Engineer: The target is the head decoration protein from Chromobacteriaceae.

Target sequence: MESLTINQTLPPQIPLVGKPDEYCETLFVGPAALPAGTILGVATLDDELAVAWHVGDDPLAFVLGVTRHALPAADAGVTSREVGTVAGDCLVALDTLPELQAAQVSAPAKYRHVYRQLSARGIRITERAGD

Starting minibinder: SRRFRRRARVRVYQALLEVNKEFYLELKDEGGYSEKELDNFYDDQIDLIDDKMQKLADAGPLSDEEVEELKEELKEELREELEELKEEYREAHQ

Computed backbone of the complex, before any changes:
């Protein structure tokens, strides 16, 4: 049994339904801190570093995954580092992905773009799990 | 397998997104389109990809070679549709 209501530890990671050890992939990112539930992607498939998508940005051309755990800002001088991501075949609550949740209202085309790429990977977005 | 089908879907989707990106940038680089007009074009591009991904889903299990063949066919269909869509936006903008 998970005791989520007891310790209130939900903020450090997003909850997943599925087999997360089969769905995790490693991406490379820059030094900035990344909250859990950050959507990562690239402008071109040749890009070496994935970047976080924010609803105010232009759409990322290619969505690559979602951070499961928060990643703190890197030490000075670091320009590239690994992050573990959810890259497919799981169920994720919309309210754990705040940029996507905001896009559902403020930027429906961007929401659909991101949603469909997640869906193509088998990452399904639900509105029930957080309720 | 489930992993193979997922990788095939992603591979095809990304190839179609590359085609969409080419046409989106072409229209944007012409200049003169509002952010709303470009958002609408992008939305229409997404609908076209959804139609193509449905065709992939409808084809059922495919070999790796069959996925590559369908991918190229869907890319060509998408290019034809995007040429028409691009002209519609150019004409409406005038």
């Amino acid at each position: 049994m998970e005791s989520l209501t007891i310790n209130q530890t939900l903020p450090p990671q997003i909850p997943l339904v599925g087999k997360p050890d089969e769905y995790c992939e490693t991406l490379f990112v820059g030094p900035a801190a990344l909250p859990a539930g950050t959507i990562l992607g690239v402008a071109t498939l040749d890009d070496e570093l994935a970047v976080a998508w924010h609803v105010g940005d232009d759409p990322l051309a290619f969505v690559l995954g979602v951070t499961r755990h928060a990643l703190p800002a890197a030490d000075a001088g670091v320009t590239s580092r690994e992050v573990g991501t959810v890259a497919g075949d799981c169920l994720v609550a919309l309210d754990t992905l705040p940029e996507l949740q905001a896009a559902q209202v403020s930027a429906p085309a961007k929401y659909r773009h991101v949603y469909r790429q997640l869906s193509a990977r088998g990452i399904r977005i639900t509105e029930r799990a957080g309720d | 397998s489930r992993r193979f089908r997922r990788r095939a879907r992603v591979r095809v989707y990304q190839a179609l997104l590359e085609v969409n990106k080419e046409f989106y940038l072409e229209l944007k680089d012409e200049g003169g389109y509002s952010e709303k007009e470009l958002d609408n074009f992008y939305d229409d591009q997404i609908d076209l990809i959804d139609d193509k991904m449905q065709k992939l889903a409808d084809a059922g299990p495919l070999s790796d070679e069959e996925v590559e063949e369908l991918k190229e066919e869907l890319k060509e269909e998408l290019r034809e549709e995007l040429e028409e869509l691009k002209e519609e936006y150019r004409e409406a903008h005038q």

Analyst: Every structure and binding effect we discuss is computed rather than measured.

Engineer: Binder Lys21, on helix 1, hydrogen-bonds to the backbone of target Ala43 and rests against Ala61. What does Lys21Arg do?

Analyst: Predicted binding is stronger, so this design becomes the parent sequence, the base for further swaps. Arg21 lies against target Leu60, as binder Tyr24 now does too. The broader arginine tip may help seat the helix on this loop.

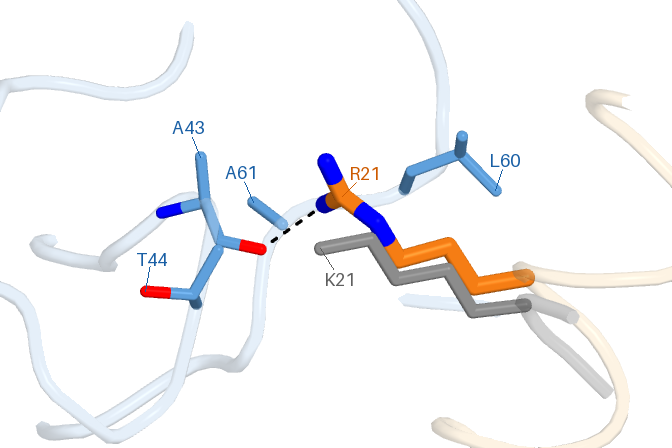
Lys21Arg near target Ala43, Leu60 and Ala61, with the old side chain gray, the new one orange and target residues blue. Dashes in these pictures mark polar contacts in a single prediction; a bond that most other predictions lack is treated as absent in the text.

Engineer: Binder Arg9 touches target Ala120 and hydrogen-bonds to its backbone. How does Arg9Met fare?

Analyst: It comes out behind in the prediction. Methionine makes no lasting contact, and its side chain cannot donate a hydrogen bond, which probably explains the loss.

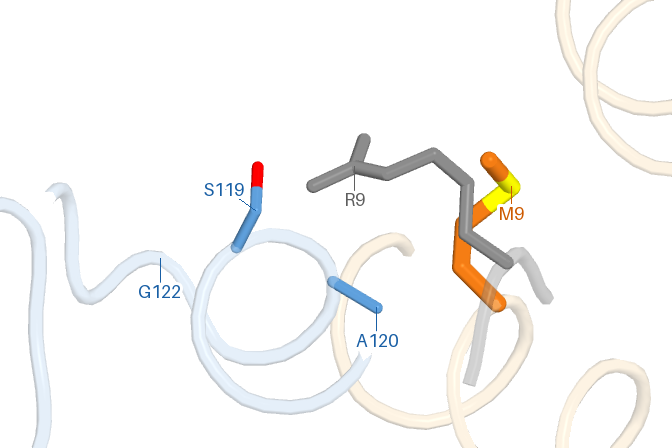
Arg9Met beside target Ser119, Ala120 and Gly122.

Engineer: What about Gln14Val, where the binder's glutamine lies against target Leu45 and Phe62?

Analyst: Computed binding goes down sharply, and the binder can no longer be placed reliably. Valine is more hydrophobic, but it may be too short to reach that pair, and it suits helices less well.

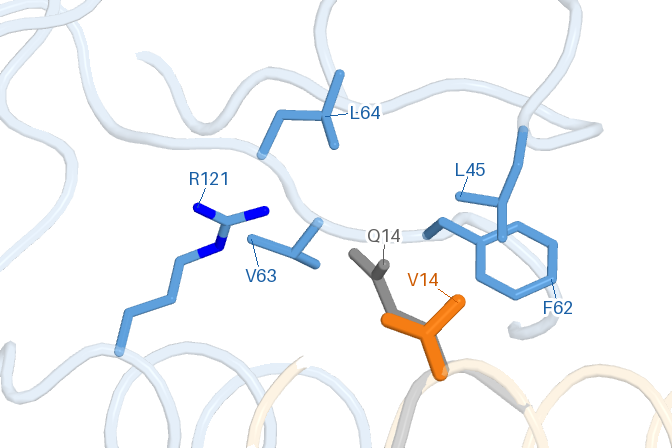
Gln14Val laid onto the parent's pose, near target Leu45, Phe62 and Leu64.

Engineer: Binder Val10 sits against target Arg121. What happens with Val10Gln?

Analyst: The design is far inferior by the score. No dependable bound arrangement emerges, so I can only infer that a longer, polar side chain fits poorly where a compact, nonpolar one sits.

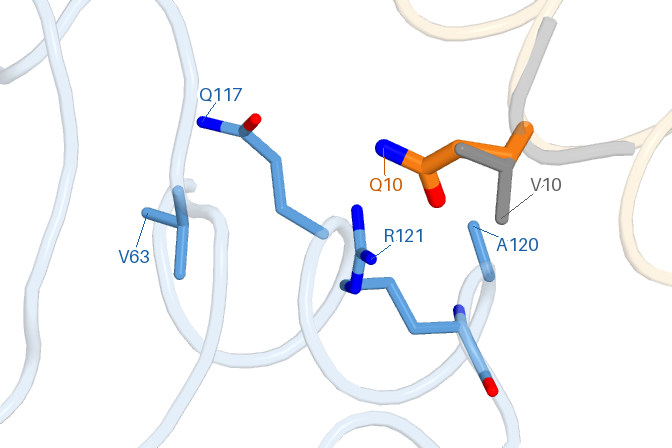
Val10Gln among target Val63, Gln117, Ala120 and Arg121.

Engineer: Binder Arg6 forms a salt bridge with target Asp89 and leans on Arg121. What does Arg6His give?

Analyst: Weaker predicted binding. His6 meets target Tyr23 instead, while binder Arg2 picks up target Glu22 and Tyr23. Histidine is shorter and mostly uncharged, and the new contacts apparently do not make up for the lost bridge.

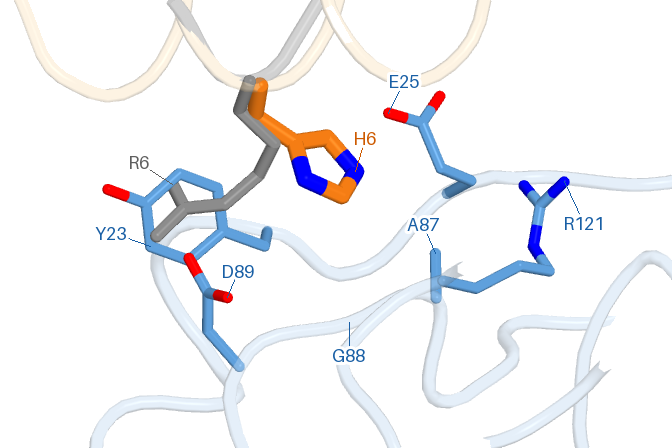
Arg6His, with the old binder laid onto the new pose, near target Tyr23, Asp89 and Arg121.

Engineer: And Arg6Leu, replacing that same partner of target Asp89 and Arg121?

Analyst: The modelled interface deteriorates. Leucine still touches Arg121 but cannot pair with Asp89, suggesting that nonpolar contact alone is not enough here.

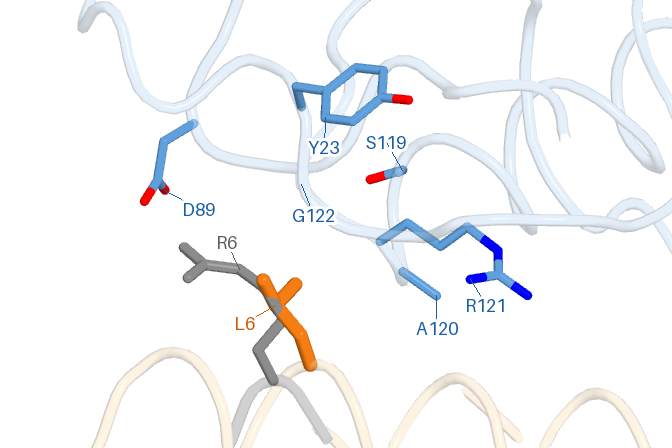
Arg6Leu near target Tyr23, Asp89 and Arg121.

Engineer: On binder helix 2, Ile46 rests against target Arg112 and His113. How does Ile46Gly compare?

Analyst: Computed binding goes up, and the swap joins the parent sequence. Gly46 only grazes target Arg116. Binder Asp47 moves its salt bridge from target Arg112 to Arg116, and binder Arg6 gains one with target Glu25. Glycine usually destabilizes a helix, but removing bulk may let the binder settle more comfortably against the target.

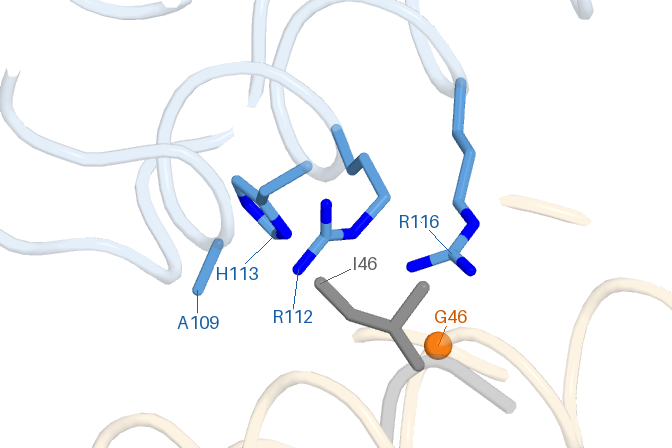
Ile46Gly facing target Arg112, His113 and Arg116.

Engineer: Binder Arg6 now bridges target Glu25 and Asp89, hydrogen-bonds to the Ala87 backbone and touches Arg121. What follows from Arg6Ser?

Analyst: It is inferior by the score. Serine keeps just a faint contact with Arg121, presumably lacking both the reach and the charge to engage the acidic pair.

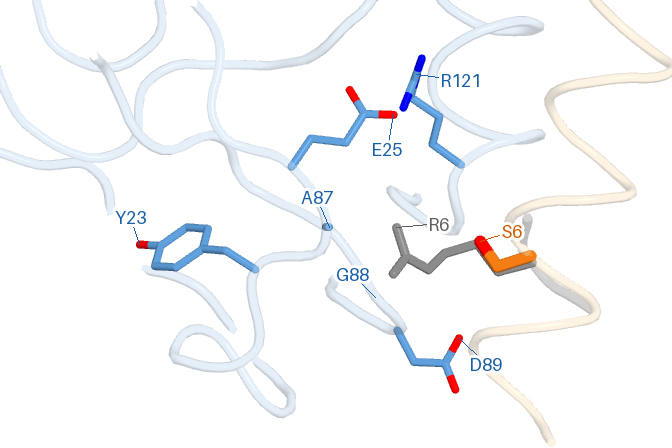
Arg6Ser near target Glu25, Ala87, Asp89 and Arg121.

Engineer: In this parent sequence, binder Arg21 hydrogen-bonds to the backbone of target Ala43 and lies along Leu60. What about Arg21Asp?

Analyst: Predicted binding is weaker. Asp21 merely brushes target Ala61, and binder Glu18 loses target Leu45, although binder Asp43 gains contact with target Arg112. Aspartate is probably too short, and it has no donor for a backbone carbonyl.

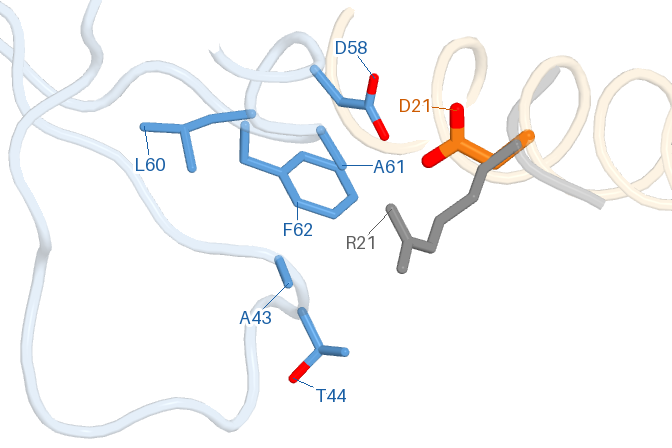
Arg21Asp near target Ala43, Asp58, Leu60 and Ala61.

Engineer: Returning to binder Val10, against target Arg121, what does Val10Ile do?

Analyst: Computed binding is about level, so valine stays. Isoleucine keeps the Arg121 contact. Elsewhere, binder Asp39 gains target Ala109, while binder Arg6 loses target Asp89 and Arg121. Given the glutamine result, position 10 seems to prefer a branched, nonpolar side chain.

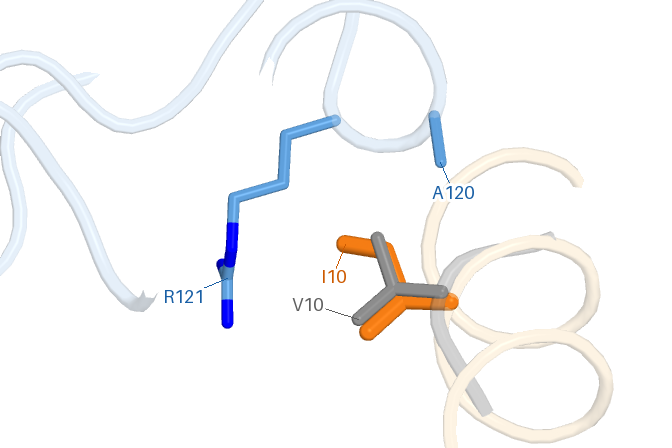
Val10Ile beside target Ala120 and Arg121.

Engineer: How does Arg21Tyr fare, replacing the binder's link to target Ala43 and Leu60?

Analyst: That design comes out behind in the prediction. Tyrosine rests on target Ala61 without the backbone hydrogen bond. Binder Asp43 gains target Arg112, but binder Arg6 and Glu18 lose target Glu25 and Leu45, respectively. A rigid ring may be unable to reach the backbone as a flexible chain does.

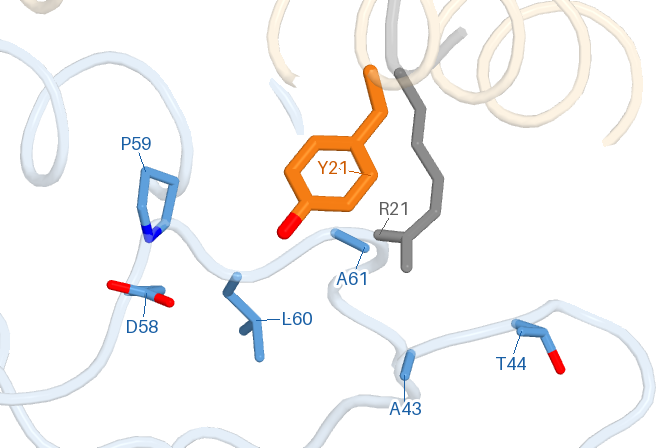
Arg21Tyr near target Ala43, Leu60 and Ala61.

Engineer: And Arg21Pro, starting from those same contacts with target Ala43 and Leu60?

Analyst: The modelled interface deteriorates severely, with no trustworthy placement of the binder. Proline offers no hydrogen-bond donor and probably distorts helix 1, which carries much of the interface.

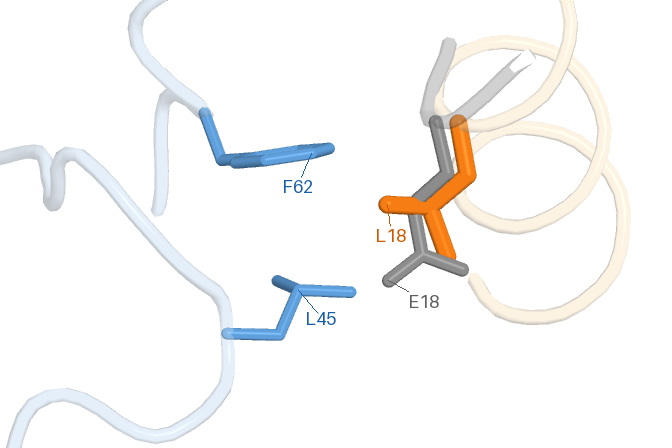
Arg21Pro near target Ala43, Leu60 and Phe62.

Engineer: Binder Glu18 lies against target Leu45 and Phe62. What does Glu18Leu change?

Analyst: Predicted binding is about the same, and glutamate stays. Leu18 touches only Phe62 of that pair, while binder Asp39 gains target Ala109. Extra hydrophobicity seems to bring no net benefit here.

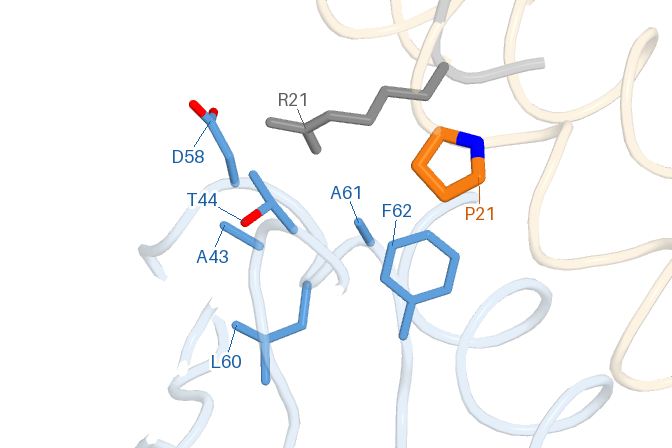
Glu18Leu beside target Leu45 and Phe62.

Engineer: Binder Leu25, on helix 1, has no consistent contact with the target. What happens with Leu25Tyr?

Analyst: The modelled interface improves, and Tyr25 enters the parent sequence. It hydrogen-bonds to target Asp58, probably thanks to its added reach and hydroxyl group. Binder Arg21 gains a hydrogen bond to the backbone of target Leu60, binder Arg2 bridges target Glu22, and binder Asp39 meets target Ala109. Binder Tyr42 loses its contact with target His113.

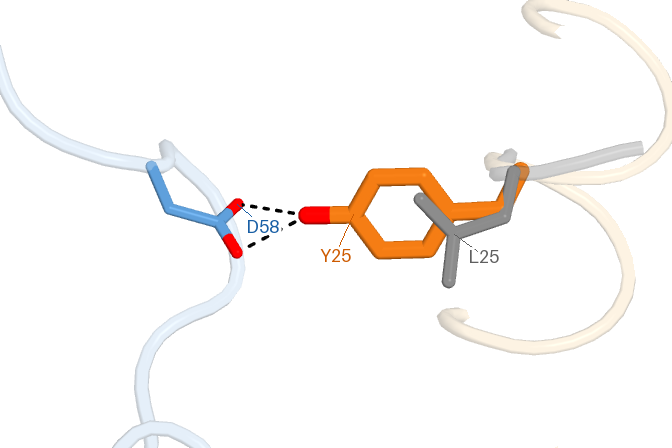
Leu25Tyr beside target Asp58.

Engineer: Binder Gly46 only skims target Arg116. What does restoring isoleucine with Gly46Ile do?

Analyst: Predicted binding is much weaker. Ile46 hardly touches target Arg112. Binder Tyr42 regains target His113 and binder Asp47 bridges Arg112, but binder Arg21 loses its bonds to target Asp58 and Leu60, and binder Tyr24 leaves target Pro59. Bulk on helix 2 may therefore tilt helix 1 away from that loop.

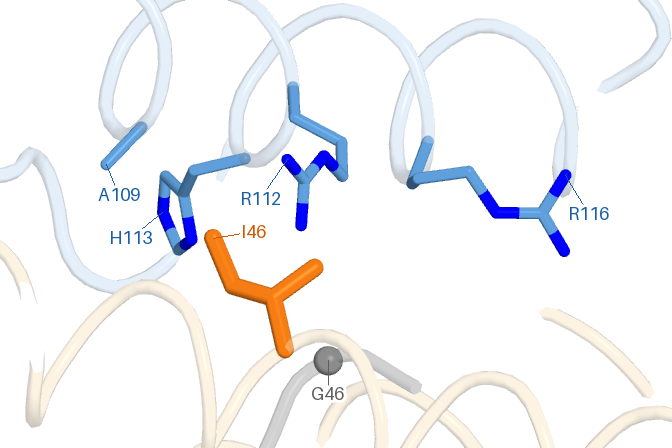
Gly46Ile facing target Arg112, His113 and Arg116.

Engineer: What about Glu18Arg, at the binder position lying on target Leu45 and Phe62?

Analyst: It roughly ties by the score and is not kept. Arg18 touches both only lightly, and binder Arg2 trades its bridge with target Glu22 for contact with Asp89. With acidic, nonpolar and basic residues faring alike, position 18 looks permissive.

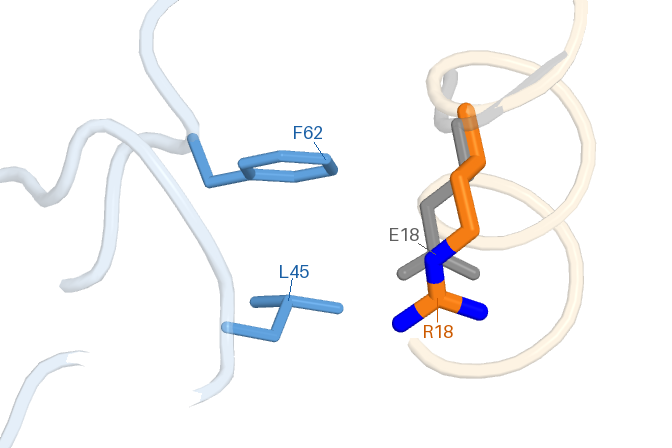
Glu18Arg beside target Leu45 and Phe62.

Engineer: Binder Arg21 now bridges target Asp58, hydrogen-bonds to the Ala43 and Leu60 backbones, and rests on Leu60 and Phe62. How does Arg21Lys compare?

Analyst: Computed binding is essentially unchanged, so arginine stays. Lysine keeps the backbone bonds and nonpolar contacts, though the Asp58 bridge goes, as does the one from binder Arg2 to target Glu22. Arginine's earlier advantage seems to depend on context: with Tyr25 and Gly46 in the binder, either long, basic residue serves.

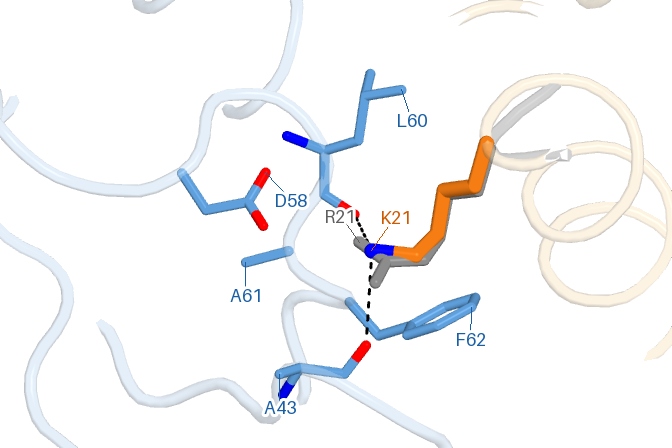
Arg21Lys near target Ala43, Asp58, Leu60 and Phe62.

Engineer: Binder Asp50, on helix 2, forms a salt bridge with target Arg116. What does Asp50Gly do?

Analyst: It comes out about even in the prediction and is not carried forward. Gly50 has no stable contact, and binder Arg2 loses target Glu22. The Asp50 bridge may be dispensable because binder Asp43 and Asp47 also pair with Arg116.

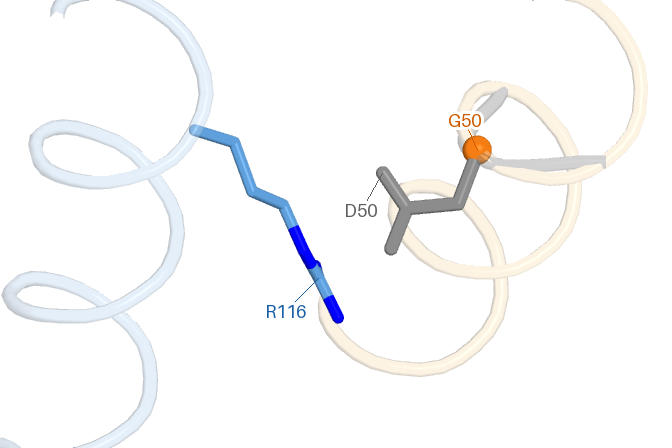
Asp50Gly beside target Arg116.

Engineer: Which design is best overall?

Analyst: The one carrying Lys21Arg, Leu25Tyr and Ile46Gly. It is far superior to the start by the score, and its interface is predicted with confidence.

Final sequence: SRRFRRRARVRVYQALLEVNREFYYELKDEGGYSEKELDNFYDDQGDLIDDKMQKLADAGPLSDEEVEELKEELKEELREELEELKEEYREAHQ

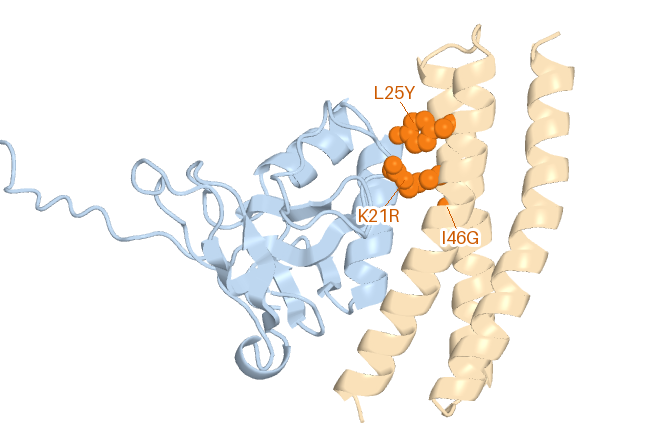
The whole final complex, with the target pale blue, the binder pale orange and the side chains that differ from the start as orange spheres.

Engineer: So what does this target want from a binder?

Analyst: Along binder helix 1, the predictions favor arginine at 6 for target Glu25 and Asp89, and arginine at 9 for the backbone of target Ala120. They favor valine or isoleucine at 10, against target Arg121, and glutamine over valine at 14, against target Leu45 and Phe62. Arginine or lysine at 21 and tyrosine at 25 engage the target loop around Asp58 and Leu60. Binder Tyr13, Leu17, Tyr24 and Tyr42 also line the interface, though no swap tests them.

On helix 2, the predictions favor glycine over isoleucine at 46, with nearby aspartates facing target Arg112 and Arg116. Binder positions 18 and 50 tolerate the swaps tried. The changes to avoid, by these predictions, are removing arginine at 6 or 9, a longer polar residue at 10, a short branched one at 14, bulk at 46, and aspartate, tyrosine or especially proline at 21.